# A minibinder against the helix and loops of a Gemmatimonadota monooxygenase

The site on this antibiotic biosynthesis monooxygenase from Gemmatimonadota posed a problem of mixed chemistry. A helix rich in charged residues, with a leucine among them, lay between loops that offered backbone polar groups. A binder had to bury nonpolar surface there without depriving polar atoms of partners. Every structure below was computed, and every gain, loss or tie was an estimate rather than a measurement.

Target sequence: MPRVLTAVRVTVGPAQETEWLATVHALAARLVSRGMHLWVFRARDEAGAFLEFTEGKDDAQHRRHGPADAEEAGLERRLLELAHYPTTSVPVWEEVPTPSPEARS

Starting 72-residue binder: SYANYSAEELEELLKELIKILKEKGITKYDPLVNYMAELVINIAEEKDEKRRKVLINAFIDSYEKILEDIEQ

Co-folded model of the target and the binder:
């Protein structure tokens, strides 16, 4: 089963940025126990713009299938209250494995 | 304590909410509405009763929050 990835562009107002980042990092910490990773990258040239990446170890283990419990659900809702997320479905990308160079030796 | 809505019932609640928001010209909840639409899809596909109830509760909490915010 290949890994899967989503990438979303999020914009956050200056008054909400600190709480939004704290909320994203709290969610990221919870997702690790479920075989997922969540990263955020700040745009260097646009204030308040971020790319949010969510990786699942396979398609079933991805954040988009909904929260695991009430705590995750609360974090998800709070993110959507604090920032401007896409309002349409985002593409899901799957990993193309890198061939091992060692096999050529 | 938790409502045992079907995915079809939740979709109807969501359609009514979208209608209300469009009639009022309110767009600030559009990301949360999209999240709720995704929850309906996940609920329809979820076979585990405990997990499905978590998803239903997440939908209802968001639904009630939006209604509370827009109530006069």
């Amino acid at each position: 089963m290949p890994r899967v990835l989503t990438a979303v562009r999020v914009t956050v107002g200056p008054a909400q940025e600190t709480e939004w980042l704290a909320t994203v990092h709290a969610l990221a910490a919870r997702l690790v126990s479920r075989g997922m990773h969540l990263w955020v990258f700040r745009a260097r040239d646009e204030a308040g713009a971020f790319l949010e990446f969510t990786e699942g170890k396979d398609d079933a283990q991805h954040r988009r299938h909904g929260p695991a419990d009430a705590e995750e659900a609360g974090l998800e809702r709070r993110l959507l209250e604090l920032a401007h997320y896409p309002t349409t479905s985002v593409p899901v990308w799957e990993e193309v494995p890198t061939p091992s160079p060692e096999a050529r030796s | 304590s938790y409502a045992n809505y079907s995915a079809e019932e939740l979709e109807e609640l969501l359609k009514e909410l979208i209608k209300i928001l469009k009639e009022k010209g309110i767009t600030k909840y559009d990301p949360l509405v999209n999240y709720m639409a995704e929850l309906v899809i996940n609920i329809a596909e979820e076979k585990d009763e405990k997990r499905r109830k978590v998803l239903i509760n997440a939908f209802i909490d968001s639904y009630e929050k939006i209604l509370e915010d827009i109530e006069q």

Each variant carried one binder substitution and was compared with the working design, the best up to that point.

## The binder's second helix

L32V shortened a leucine that lay against the target's R77 and L80. The variant was predicted to bind less well. Valine still reached L80 but no longer R77, so the leucine's extra length probably mattered. Leucine stayed.

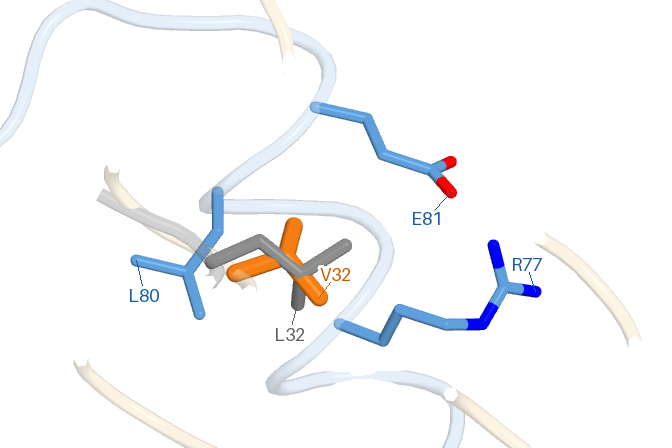
L32V beside target R77, L80 and E81, with the old side chain gray, the new one orange and target residues blue. These views use one predicted model apiece and draw its polar contacts as dashes; the text follows the consensus of the predictions, so the two can differ.

I43T put a small polar residue in place of an isoleucine with no consistent target contact. Predicted affinity was essentially unchanged. Threonine also stayed clear of the target, and the substitution was dropped.

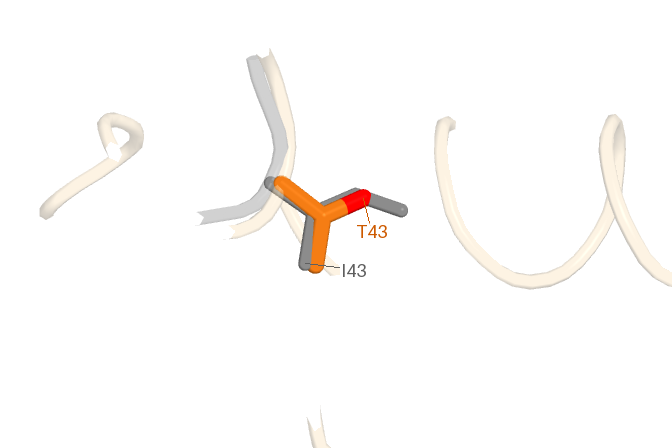
I43T, with no target residue near enough to draw.

N34D placed a negative charge on a side chain resting against the target's T87. In the model it looked like a weaker binder than the working design. Aspartate still touched T87, while binder D30 lost T87 and binder P31 lost target Y85. Perhaps a carboxylate was costlier to shield from water than an amide. Asparagine was retained.

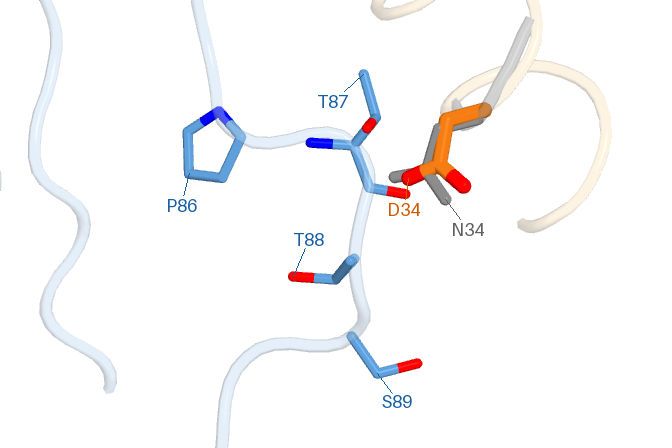
N34D alongside target P86, T87, T88 and S89.

Y35W enlarged an aromatic residue that sat on the target's E76 and L80. With it, the binder was expected to outbind the working design. Tryptophan kept those contacts and added target P67, A73 and R77, spanning loop and helix. The broader indole probably buried more nonpolar surface, including the aliphatic stems of the charged residues. The contacts of binder D30 with T87 and P31 with Y85 disappeared here too, so their loss alone was unlikely to explain N34D. Y35W was carried forward.

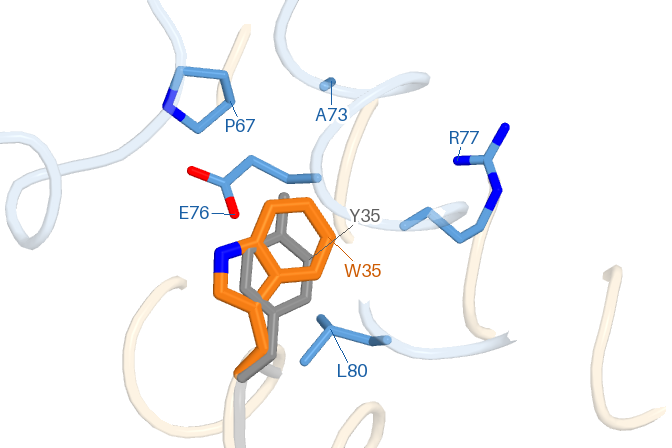
Y35W among target P67, A73, E76, R77 and L80.

## Around target R77 and the backbone at R64 and H65

D61E lengthened an acidic residue on the binder's third helix that only grazed the target's R77. This seemed to leave predicted affinity where it was. Glutamate did form a salt bridge with R77, but an exposed ion pair often barely repays the cost of displacing water and ordering flexible side chains. It was not adopted.

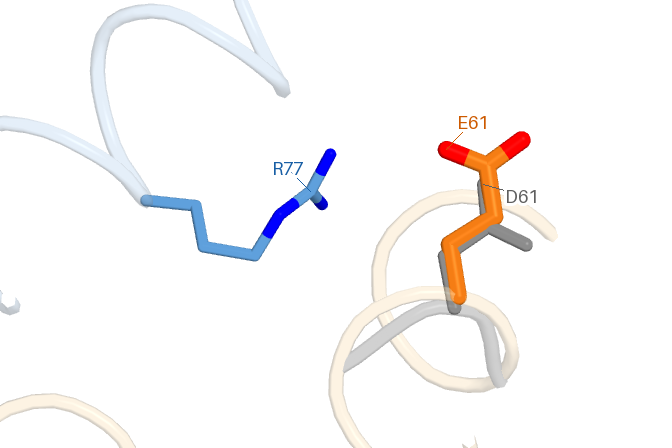
D61E and target R77.

N42Q extended an asparagine that hydrogen-bonded to the backbone of target R64 and H65 and leaned on H65. The computed result was a loss relative to the working design. Glutamine kept the R64 bond and the packing, but gave up the bond to H65. The extra methylene apparently carried the amide out of register with the backbone, and asparagine stayed.

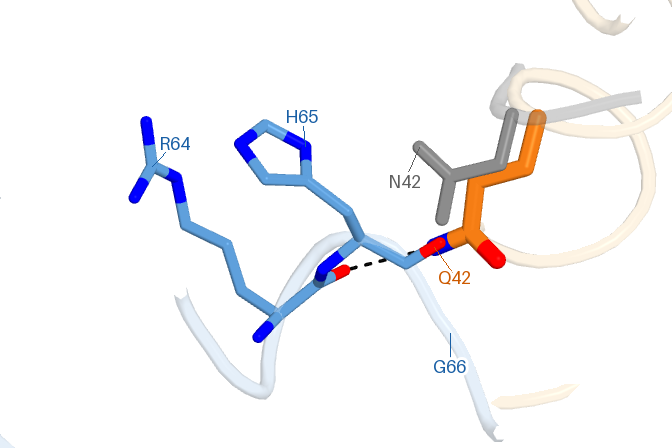
N42Q next to target R64, H65 and G66.

S62Y put a large ring where serine had just brushed the target's R77. The variant was predicted to bind about equally well. Tyrosine lay against target A73 and R77 and hydrogen-bonded to the A73 backbone. Binder W35 traded P67 and A73 for R64 and G66, N42 gained a hydrogen bond to H65, and L55 lost P67. These gains and losses may have cancelled, and serine was kept.

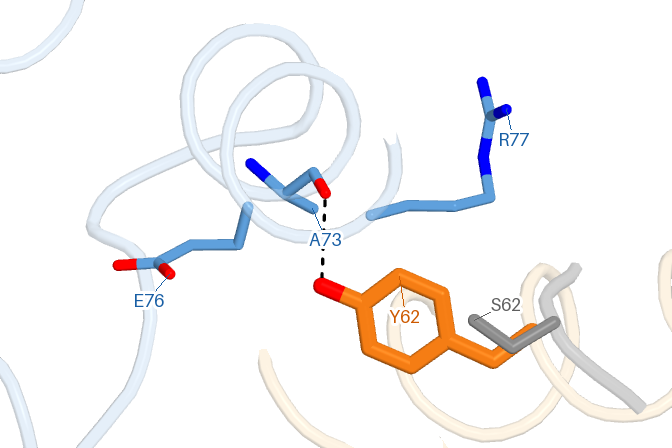
S62Y with target A73, E76 and R77.

## The loop around target Y85

P31W introduced a bulky side chain at a proline that, in the working design, touched only the target's T87. Predicted affinity fell sharply. Tryptophan contacted target L80, H84, Y85 and T87, but binder L32 lost R77 and W35 lost A73. The ring may have wedged the binder away from its seat on the target helix, and the variant was discarded.

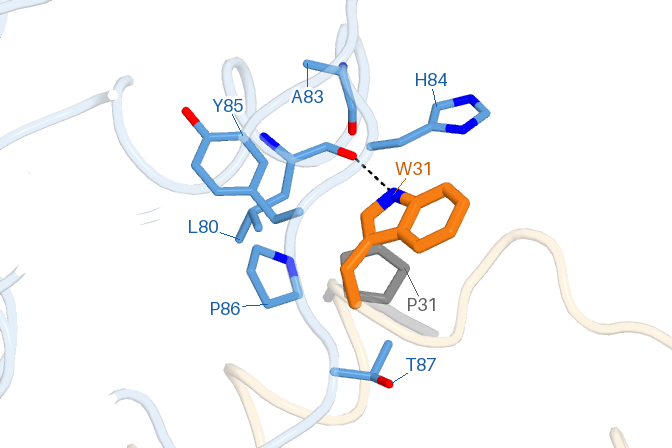
P31W against target L80 and the loop from A83 to T87.

P31S replaced the same proline, with its T87 contact, by a small polar residue. This looked like a better binder in the model. Serine nestled against target L80 and Y85 and hydrogen-bonded to the Y85 backbone, although binder W35 again lost A73. Unlike proline, serine can donate hydrogen bonds, and unlike tryptophan it left L32 on R77, which plausibly explained the difference. The working design now carried P31S+Y35W.

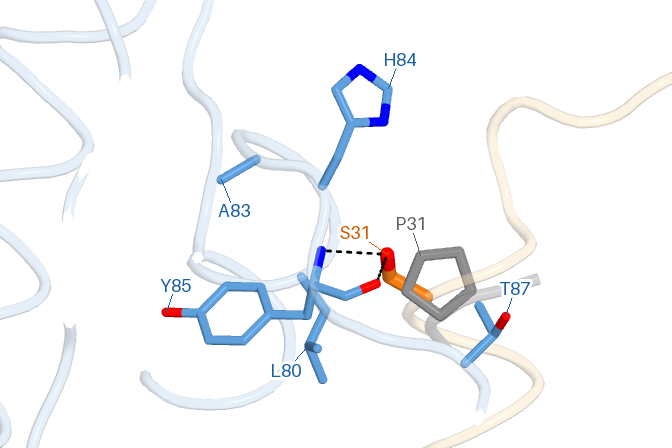
P31S near target L80, A83, H84, Y85 and T87.

## The third helix and the margins of the interface

S62T added a methyl group to the serine at the edge of target R77. With it, the binder was expected to fall far short of the working design. Threonine instead touched target P14, outside the usual site, suggesting that the binder had shifted. Since tyrosine had been tolerated, bulk alone was an unlikely cause. Branching close to the helical backbone may have been responsible, though the contacts did not settle it. Serine remained.

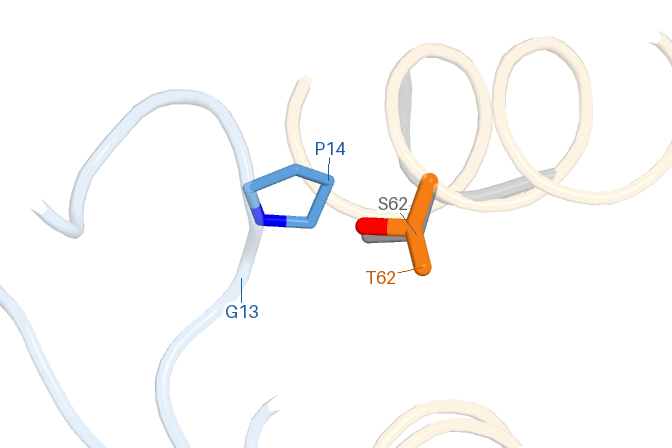
S62T with target G13 and P14, the old binder superimposed on the new pose.

D61E was tried again, now alongside S31, with the aspartate still barely reaching target R77. Once more, predicted affinity appeared to stay put. The salt bridge returned without evident benefit, and the substitution was again left out.

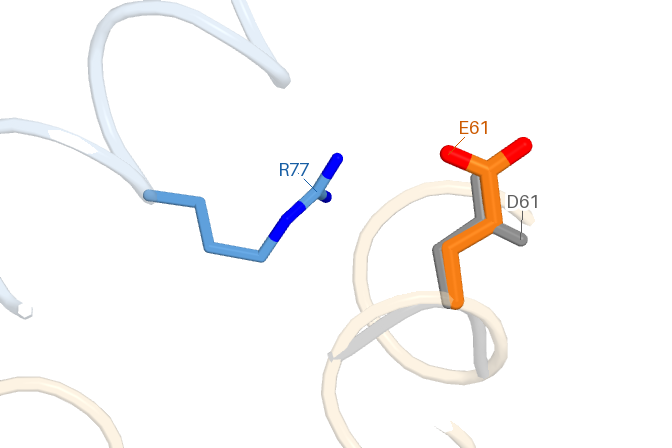
D61E facing target R77 in the P31S+Y35W background.

I41E put a charge in place of an isoleucine that had no lasting contact with the target. The computed outcome was a large loss. The variant could not be placed reliably on the target, so no contacts explained it. Isoleucine may have supported the binder's own helical packing, and it was retained.

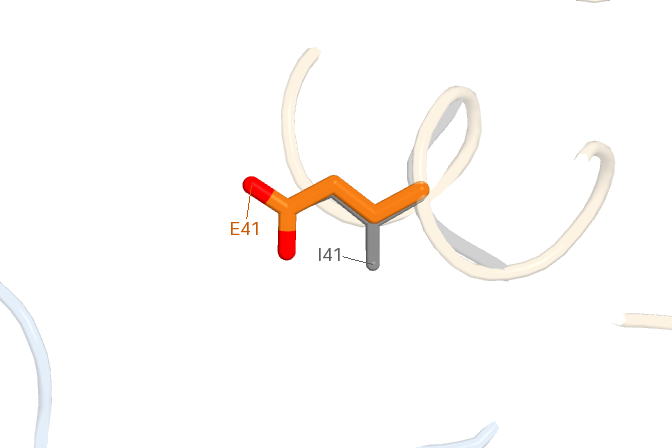
I41E superimposed on the earlier design's pose, with no target residue close enough to draw.

D69E lengthened an aspartate near the binder's C terminus that made no regular target contact. The variant was predicted to bind far more weakly. It too lacked a dependable binding position, and the contacts offered no reason why so conservative a change should cost so much. Aspartate stayed.

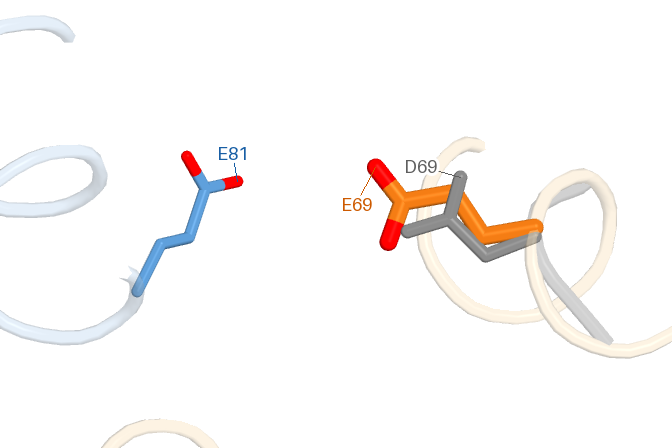
D69E superimposed on the earlier design's pose, with target E81.

N57G removed a third-helix side chain that did not consistently touch the target. Modelled affinity was about the same. Glycine made no contact either, and its usual cost to helix stability was not apparent here. It was not carried forward.

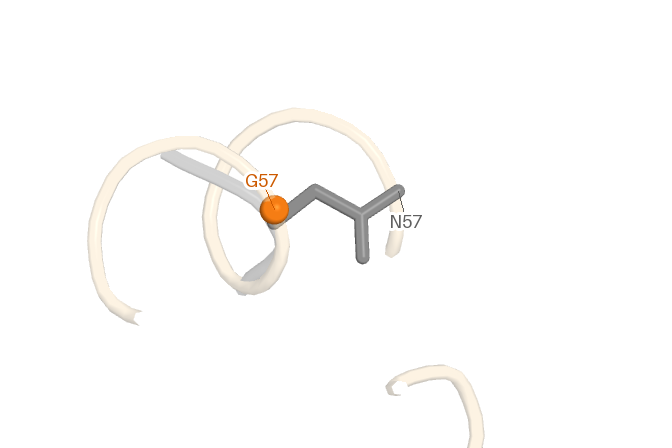
N57G, with no target residue within drawing range.

## The first and second helices

K22E reversed a charge on the binder's first helix, at a position with no steady hold on the target. The model suggested neither a better nor a worse binder. Glutamate likewise found no partner, and lysine was kept.

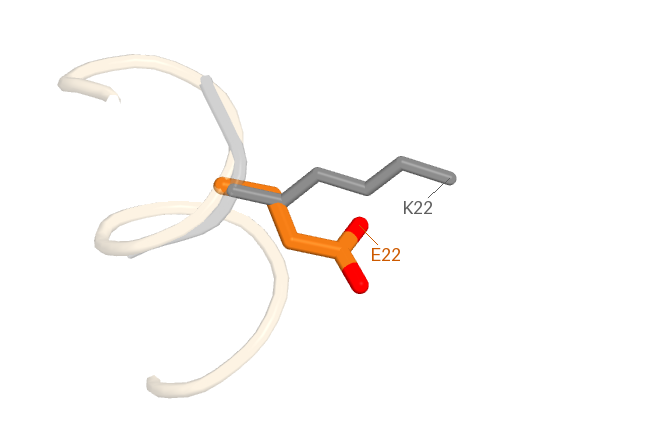
K22E, with no target residue nearby to show.

E38N neutralized a second-helix glutamate that had no persistent target contact. With it, the binder was expected to track the working design closely. Asparagine did not engage the target either, so the charge seemed unimportant. The working design stood.

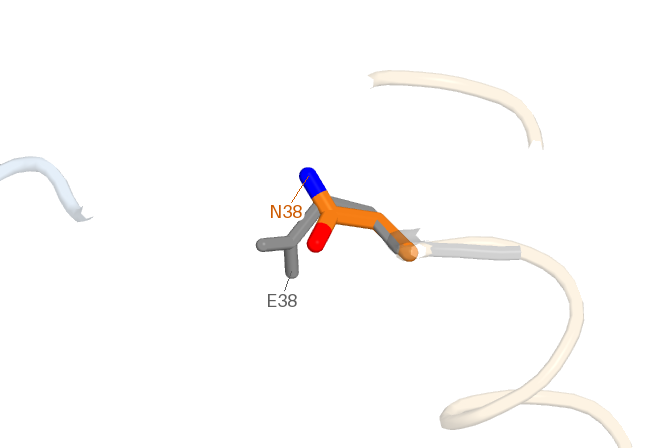
E38N, with no target residue close enough to include.

L32Y put an aromatic ring in place of the leucine on target R77 and L80. This appeared to lower predicted affinity. Tyrosine kept both contacts, and binder D30, N34 and E38 gained contacts with target T87, T88 and S89 respectively, the last a hydrogen bond. Binder S31, however, lost L80. Together with the valine result, this suggested that leucine fitted the space, with the larger ring disturbing its neighbor. Leucine remained.

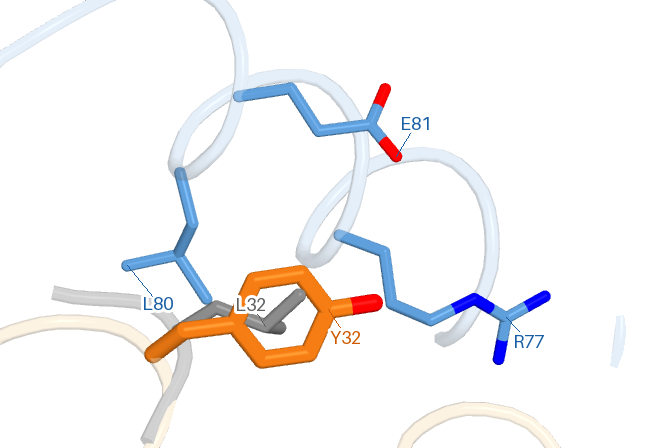
L32Y beside target R77, L80 and E81.

K15D reversed another first-helix charge with no sustained target contact. The computed result was parity with the working design. Aspartate also stayed out of the interface and was not adopted.

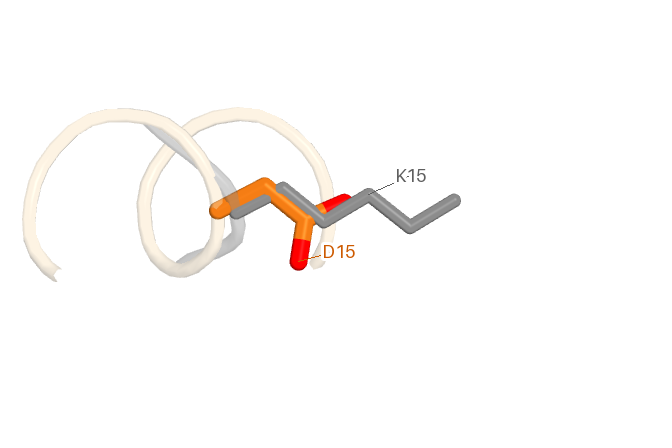
K15D, with no target residue near enough to show.

## The interface as a whole

The best design was P31S+Y35W. It was predicted to bind far better than the starting binder, with a confidently modelled interface.

Final sequence: SYANYSAEELEELLKELIKILKEKGITKYDSLVNWMAELVINIAEEKDEKRRKVLINAFIDSYEKILEDIEQ

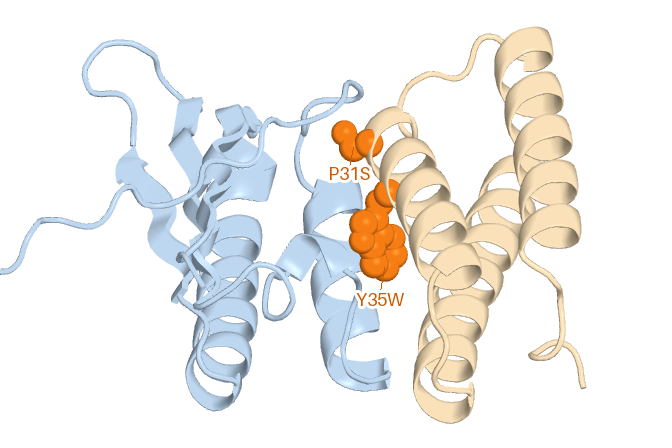
The final complex, with the target pale blue, the binder pale orange and the side chains that differ from the start as orange spheres.

The predictions favored nonpolar packing on the target helix, flanked by hydrogen bonds to the target's backbone. At binder position 35 they preferred a broad tryptophan across target P67, E76, R77 and L80, and at 32 a leucine on R77 and L80. Position 31 suited a small donor for the Y85 backbone, 34 a neutral amide against T87, and 42 the short reach of asparagine to R64 and H65. Binder R51 bonded to the target backbone from H65 to P67, L55 covered G66 and P67, and V54 rested on target D69, although none of these binder residues was varied.

The predictions argued against bulk at binder position 31, valine or tyrosine at 32, aspartate at 34, glutamine at 42, threonine at 62, and glutamate at 41 or 69, even though those last positions lay outside the interface. Extra contacts, including a salt bridge to target R77, were no guarantee of a predicted gain. The favored side chains fitted the site while leaving the central packing around target R77 and L80 in place.